Side-chain replacements in a minibinder against a bacterial SCP2 domain-containing protein

The starting design is a 79-residue minibinder of four helices, which lays mainly its second and fourth against a largely helical face of a bacterial SCP2 domain-containing protein. All structures and changes in binding described here are computed, not measured.

Target sequence: MIEDLKDRVNADVNLVRRGRFLSTTFLLEIGAAAWLITIADGKIVAVTRGPFVMPSWSFALRASEEEWTKFWSAKPQPGSHDLMALIKRRTLKAEGNLQIFMANLRYFKEALVKLRATGVAA

Starting design: SNIDIHRDKDVQELIKAAEAWSRDGSVRNGPRWTKYFMIVVFKLPTRQLIEVLKIQLSKVTRRAVRDLLKQAIEQFEGL

In silico complex, binder last:
Amino acid sequence: MIEDLKDRVNADVNLVRRGRFLSTTFLLEIGAAAWLITIADGKIVAVTRGPFVMPSWSFALRASEEEWTKFWSAKPQPGSHDLMALIKRRTLKAEGNLQIFMANLRYFKEALVKLRATGVAA
Amino acid sequence: SNIDIHRDKDVQELIKAAEAWSRDGSVRNGPRWTKYFMIVVFKLPTRQLIEVLKIQLSKVTRRAVRDLLKQAIEQFEGL
């Protein structure tokens, strides 16, 4: 469940410290479903499922439900295990202010893999 | 696989952007690097992209730029 992201990220004190200068909201699009995730000083402070009225975000990560299911699999295949690999294959689309994403790449990778091993699609 | 990374215009601009960002952390240099990085990501096969990232790492000293380059190398080497 995407809602689990908040507790799992915030429980990792080293990840929170890594993101201590990161405050932003990004869109996570999973097929037809959209989520807004707000980070304040490395802590996830909101995870909200759409639809939204007049939403705002700095950047978006968009992929099909199938591609996210592969990424969140307990043992993802090479190429499906890594955000930059998905972007290079064009199965994940990164849009918007990509400087925020690239400058904090390890934070976003480590945060999103927190959902691995839970069968997110359920 | 057949791109000469030492002569390619986009690769050269990416390396220049990394060096500029290392010398000067101004708000313009990060976005400049990101622009060329995204062009090069789609142009090069993974092995050449890793090589270009390592070339950049050898030319930069600013911790923030070095950490970004190391993260990117780690991401692609995991493929």
């Amino acid at each position: 469940m995407i809602e689990d992201l908040k507790d799992r990220v915030n429980a990792d004190v080293n990840l929170v410290r890594r993101g201590r200068f990161l405050s932003t909201t990004f869109l996570l699009e999973i097929g037809a479903a959209a989520w807004l995730i707000t980070i304040a000083d490395g802590k996830i402070v909101a995870v909200t499922r759409g639809p939204f009225v007049m939403p705002s975000w700095s950047f978006a990560l968009r992929a099909s439900e199938e591609e996210w299911t592969k990424f969140w699999s307990a043992k993802p295949q090479p190429g499906s295990h890594d955000l930059m690999a998905l972007i290079k294959r064009r199965t994940l689309k990164a849009e918007g202010n990509l400087q925020i994403f690239m400058a904090n790449l390890r934070y976003f990778k480590e945060a999103l893999v927190k959902l691995r091993a839970t069968g997110v699609a359920a | 696989s057949n791109i000469d990374i030492h002569r390619d215009k986009d690769v050269q601009e990416l390396i220049k952007a990394a060096e500029a960002w290392s010398r000067d952390g101004s708000v313009r240099n990060g976005p400049r690097w990101t622009k060329y990085f995204m062009i090069v990501v789609f142009k090069l096969p993974t092995r050449q992209l890793i090589e270009v990232l390592k070339i950049q790492l050898s030319k930069v000293t600013r911790r923030a730029v070095r950490d970004l380059l190391k993260q990117a190398i780690e991401q692609f080497e995991g493929l």

On helix 2, binder W33, T34, F37 and M38 cover target M84, L98, Q99 and M102, while binder V41, F42 and the loop residue L44 gather around target K88. Helix 4 and the tail run from target M102 past L105 and R106 to H81, D82 and A85. Each candidate is made from, and compared with, the best design so far, called the template.

Provided A to W at position 72 is present, the binder's hold on the target is predicted to stay about the same. The alanine on helix 4 only grazes target L105, whereas tryptophan rests against M84, M102 and L105. Other contacts come and go, and losses such as the salt bridge from binder E74 to target R106 may offset the gains. The starting design remains the template.

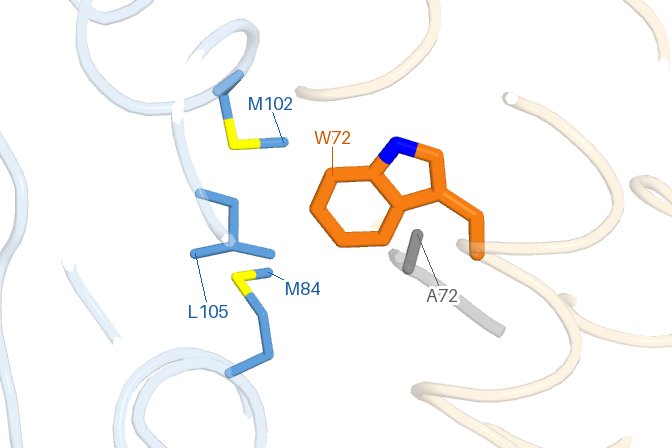
A to W at position 72, with the old side chain gray, the new one orange, and target M84, M102 and L105 blue. These views use one predicted model apiece and draw its polar contacts as dashes; the text follows the consensus of the predictions, so the two can differ.

The variant with P to S at position 31 shows improved predicted binding. Proline hardly reaches target Q99, while serine settles against it. Removing a proline may also let helix 2 adopt a more regular shape. This candidate becomes the template.

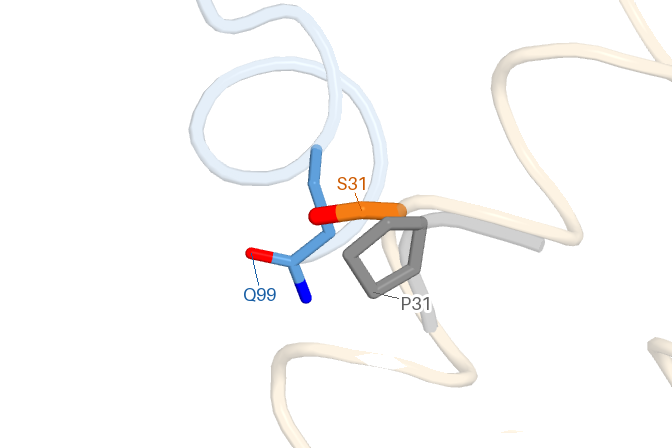
P to S at position 31, beside target Q99.

With P to I at position 45, the binder is expected to grip the target far worse. The proline, in the loop before helix 3, only brushes target K88, and the variant cannot be placed reliably on the target. Proline's rigid ring may shape the turn that presents the backbone of binder L44 to that lysine.

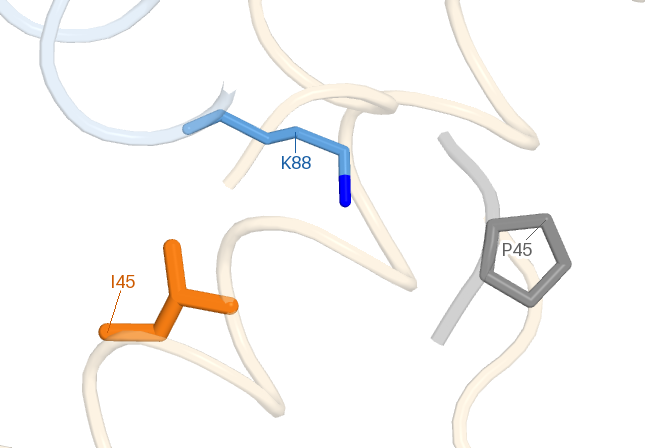
P to I at position 45, overlaid on the template's pose near target K88.

Following W to L at position 21, the modelled complex is far less stable. This helix 1 tryptophan has only marginal contact with target Q99, yet the leucine variant finds no dependable pose. So slight a contact does not explain the loss; the large ring may support the binder's own fold.

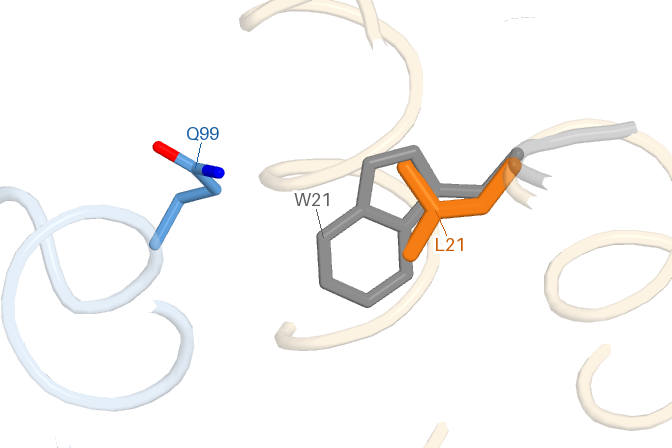
W to L at position 21, overlaid on the template's pose near target Q99.

The next replacement is T to S at position 46, and the predicted outcome is a steep decline in binding. The threonine on helix 3 lies at the fringe of target K88, and with serine the binding geometry becomes uncertain. Serine keeps the hydroxyl but lacks the methyl group, which may matter for local packing.

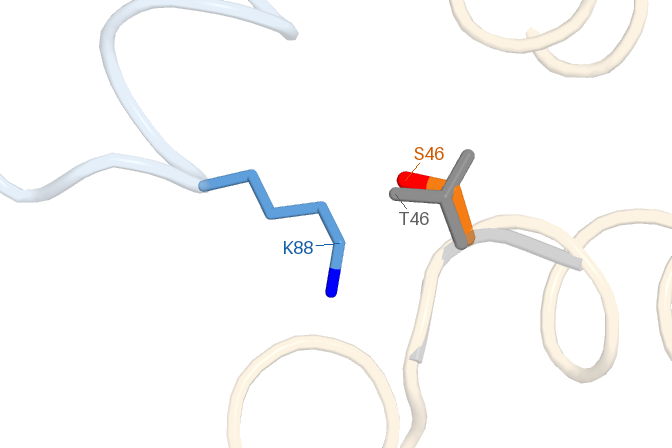
T to S at position 46, overlaid on the template's pose near target K88.

When V to A at position 41 is present, the binder's hold is predicted to loosen. The valine on helix 2 lies against target K88 and hydrogen-bonds to it through the backbone; the variant has no trustworthy pose. Alanine could make the same bond, so the likelier deficit is nonpolar cover for the lysine's long hydrocarbon stem.

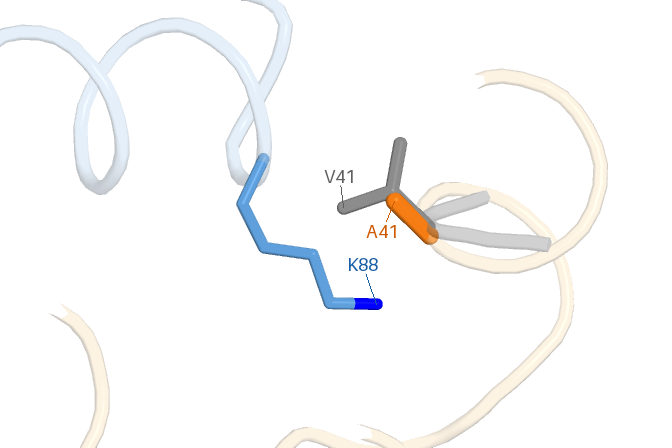
V to A at position 41, beside target K88.

The candidate combining V to S at position 27 with Q to Y at position 75 shows essentially unchanged computed binding. Position 27 gives up a faint contact with target Q99. Tyrosine keeps the glutamine's hydrogen bond to target D82 and its contact with M84, and extends to L105, R106 and K109. However, binder V41 loses its backbone bond to target K88, among other shifts, so gains and losses may cancel. Neither replacement is retained.

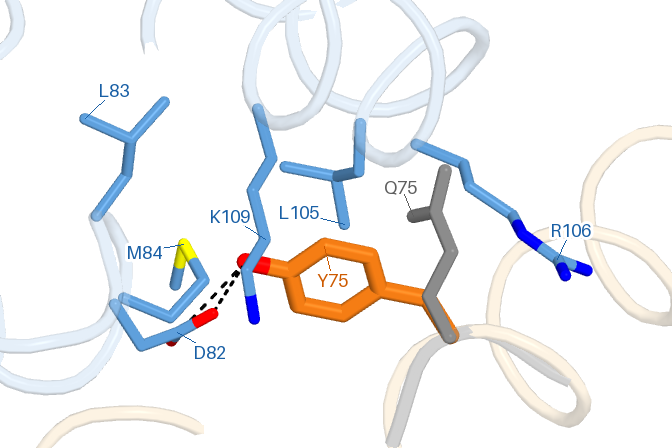
Q to Y at position 75 among target D82, M84, L105, R106 and K109, with the template laid onto the new pose.

With P to Q at position 45, the modelled grip is worse. Proline's light touch on target K88 gives way to an unresolved pose. Since polar and hydrophobic substitutes both do poorly, the loop probably depends on proline's backbone constraint.

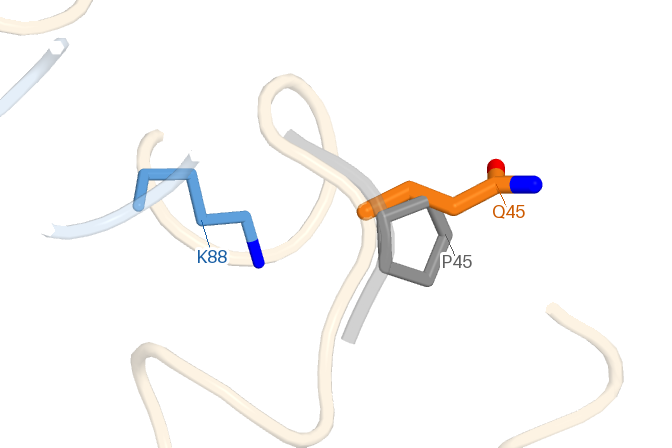
P to Q at position 45, near target K88.

Following F to Y at position 42, the complex is predicted to be less stable. Phenylalanine nestles against target I87, K88 and R90, whereas the tyrosine variant cannot be positioned with confidence. The added hydroxyl may crowd the site or be buried without a partner.

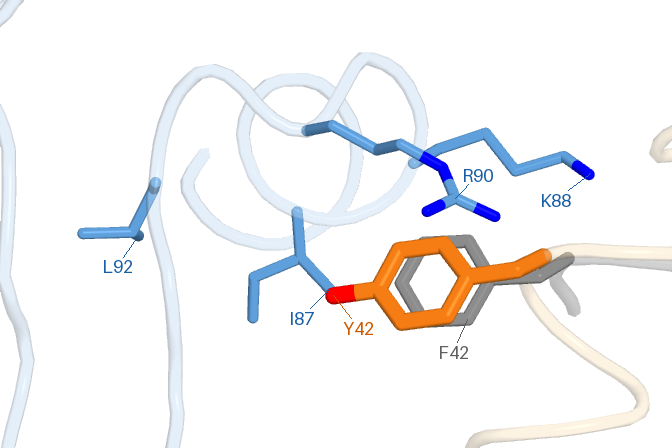
F to Y at position 42, with target I87, K88, R90 and L92.

The binder next receives Q to I at position 75, and the computed outcome is a large improvement. On helix 4, isoleucine gives up the glutamine's hydrogen bond to target D82 while still lying against D82 and M84. A compact hydrophobic group plausibly suits the methionine and costs less to remove from water than an amide or tyrosine's hydroxyl. This candidate, which also carries S31, becomes the template.

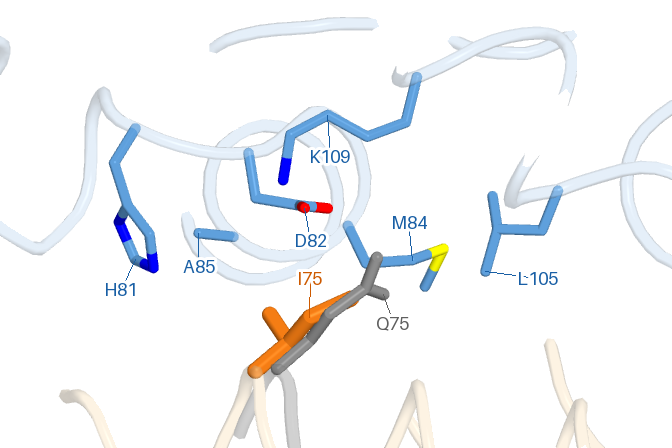
Q to I at position 75, among target H81, D82, M84, A85, L105 and K109.

Provided W to D at position 21 is present, the hold is expected to loosen greatly. In this template the tryptophan skims target A103. Aspartate makes no lasting contact, and binder L68 parts from target M102. As with leucine, the result suggests that the ring braces the helices behind the interface.

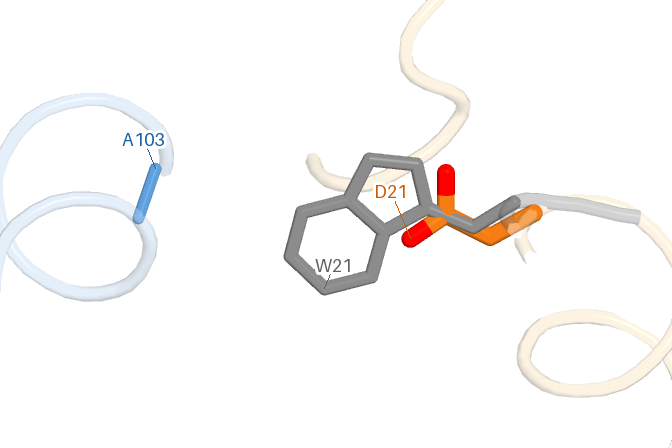
W to D at position 21, near target A103.

The variant with Q to Y at position 71 and I to P at position 75 shows reduced predicted binding. Tyrosine hydrogen-bonds to target R106 and, through the backbone, to K109, but lacks the glutamine's contact with L105. Proline stays on target D82 and leaves M84. It may also distort helix 4, although the two effects cannot be separated.

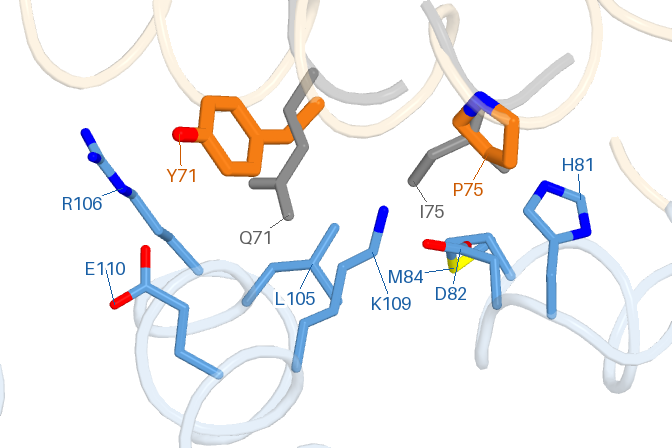
Q to Y at position 71 and I to P at position 75, with target D82, M84, L105, R106 and K109.

With V to S at position 41 and T to V at position 46, the binder grips worse in the model. Serine preserves the backbone bond to target K88 but not the packing against it, while the new valine at 46 moves into closer contact with that lysine. The result agrees with a need for nonpolar bulk at 41, as alanine suggests, though either replacement could contribute.

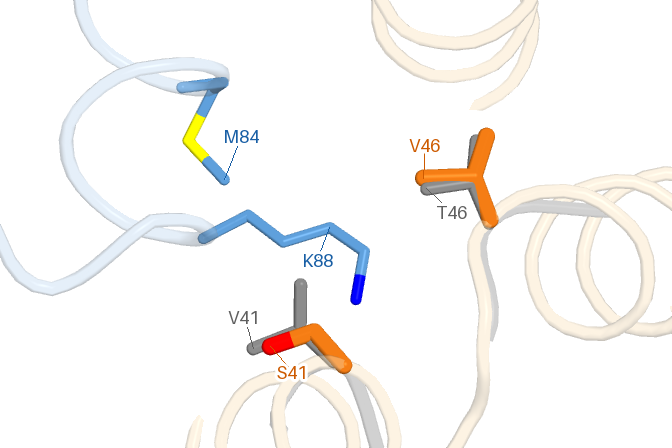
V to S at position 41 and T to V at position 46, with target M84 and K88.

Following F to L at position 42 and L to F at position 79, the computed complex is less stable. Leucine at 42 keeps target K88 and R90 and adds a backbone bond to R90, but no longer reaches I87. At the binder's end, phenylalanine firms up loose contacts with target H81 and A85. Uncovering the hydrophobic I87 may outweigh these gains, but neither replacement is tested alone.

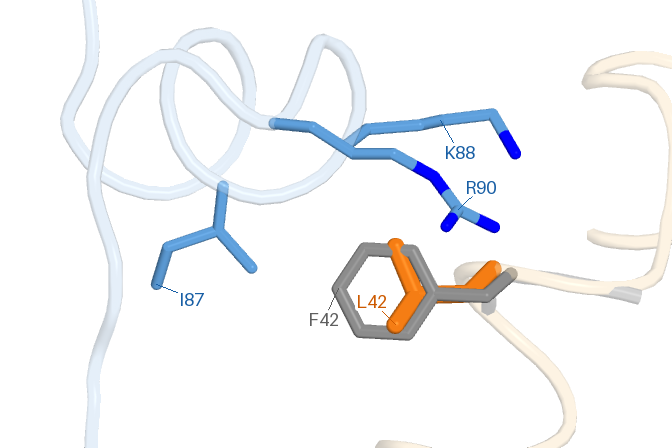
F to L at position 42, with target I87, K88 and R90.

Two replacements are made together, Q to L at position 71 and L to M at position 79, and the predicted outcome is an improvement. Leucine stays against target L105 and R106 without the glutamine's hydrogen bond to the R106 backbone. The old terminal leucine only skirts target P78, G79, H81 and A85, whereas methionine lies along A85, K88 and R89. Binder W21 also closes on target A103, and binder I75 gains a backbone bond to target H81. Better nonpolar packing at either site could be responsible, and both replacements enter the template.

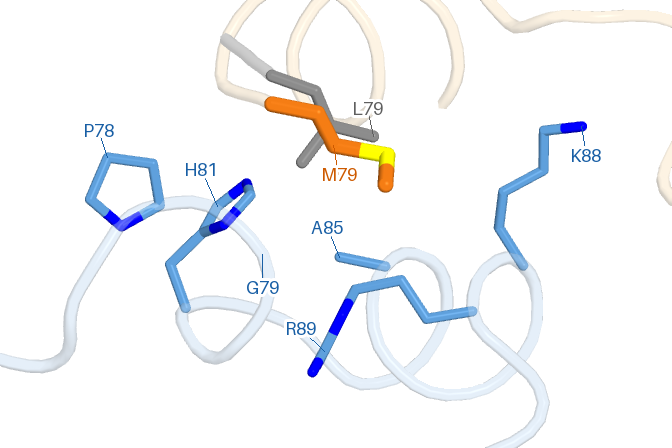
L to M at binder position 79, with target P78, G79, H81, A85, K88 and R89.

When S to A at position 31 is present, the predicted hold stays about level. Both residues sit against target Q99, so the hydroxyl appears dispensable, and serine's advantage probably comes from the absence of proline. The template keeps serine.

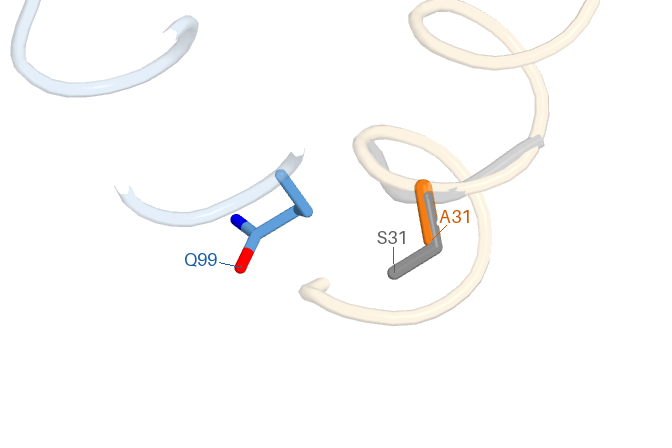
S to A at position 31, beside target Q99.

The variant with T to M at position 34 shows weaker modelled binding. The threonine on helix 2 fits against target L98, Q99 and M102; methionine trades L98 for A103. Binder W33 and L68 both lose target M102, and binder W21 loses target A103, which suggests that the longer side chain displaces its neighbours.

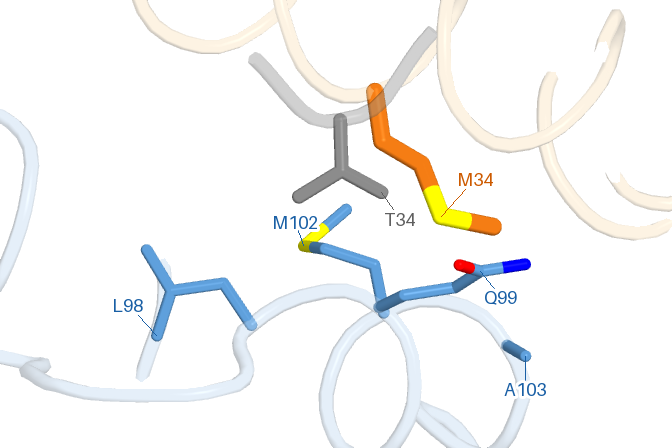
T to M at position 34, with target L98, Q99, M102 and A103.

With T to Y at position 34 and G to Y at position 78, the binder is predicted to grip far worse. Tyrosine at 34 meets target M102 and A103 but abandons L98 and Q99, while tyrosine at 78 leans on target P78 and H81, which glycine scarcely reaches. Binder W21, S31 and W33 all lose contacts. Crowding at 34 would match the methionine result, though position 78 may share the responsibility.

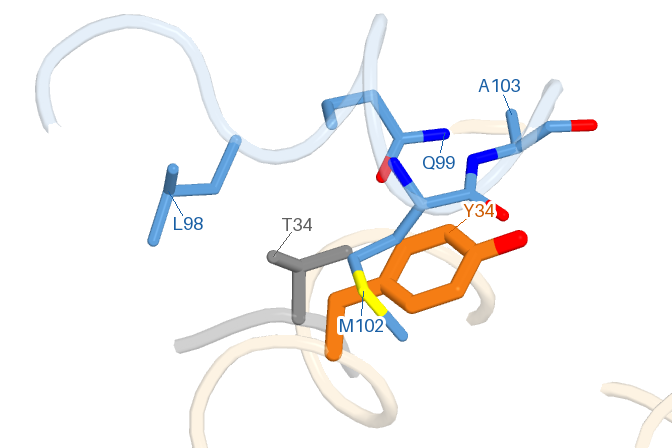
T to Y at position 34, with target L98, Q99, M102 and A103.

The best design of the series carries P to S at position 31, Q to L at position 71, Q to I at position 75 and L to M at position 79. It ranks far above the starting design in predicted binding, and its interface is modelled with confidence.

Final design: SNIDIHRDKDVQELIKAAEAWSRDGSVRNGSRWTKYFMIVVFKLPTRQLIEVLKIQLSKVTRRAVRDLLKLAIEIFEGM

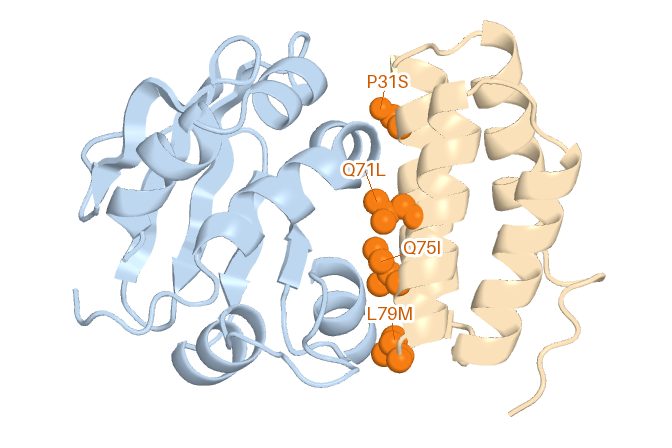
The final complex, with the target pale blue, the binder pale orange and the side chains that differ from the start as orange spheres.

The predictions favor a binder that covers the target's nonpolar M84, L98, M102 and L105 with closely fitting side chains. Binder W33, F37 and M38 do this from helix 2, and L68, L71, I75 and F76 from helix 4. The clearest gain comes from a branched hydrophobic residue at 75, while leucine at 71 and methionine at 79 are supported as a pair. Opposite target Q99, small residues are preferred: serine or alanine at binder position 31 and threonine at 34. Around target K88, the favored arrangement combines backbone hydrogen bonds from binder positions 41 and 44 with valine at 41 and phenylalanine at 42.

The predictions argue against bulk at 34, smaller residues at 41 and, probably, proline within the contacting helices. They also favor keeping binder W21, P45 and T46, whose modest contacts understate their apparent importance. Wider contact alone is a poor guide, since the candidates with large aromatic residues at 72 or 75 reach more of the target without any predicted gain in binding.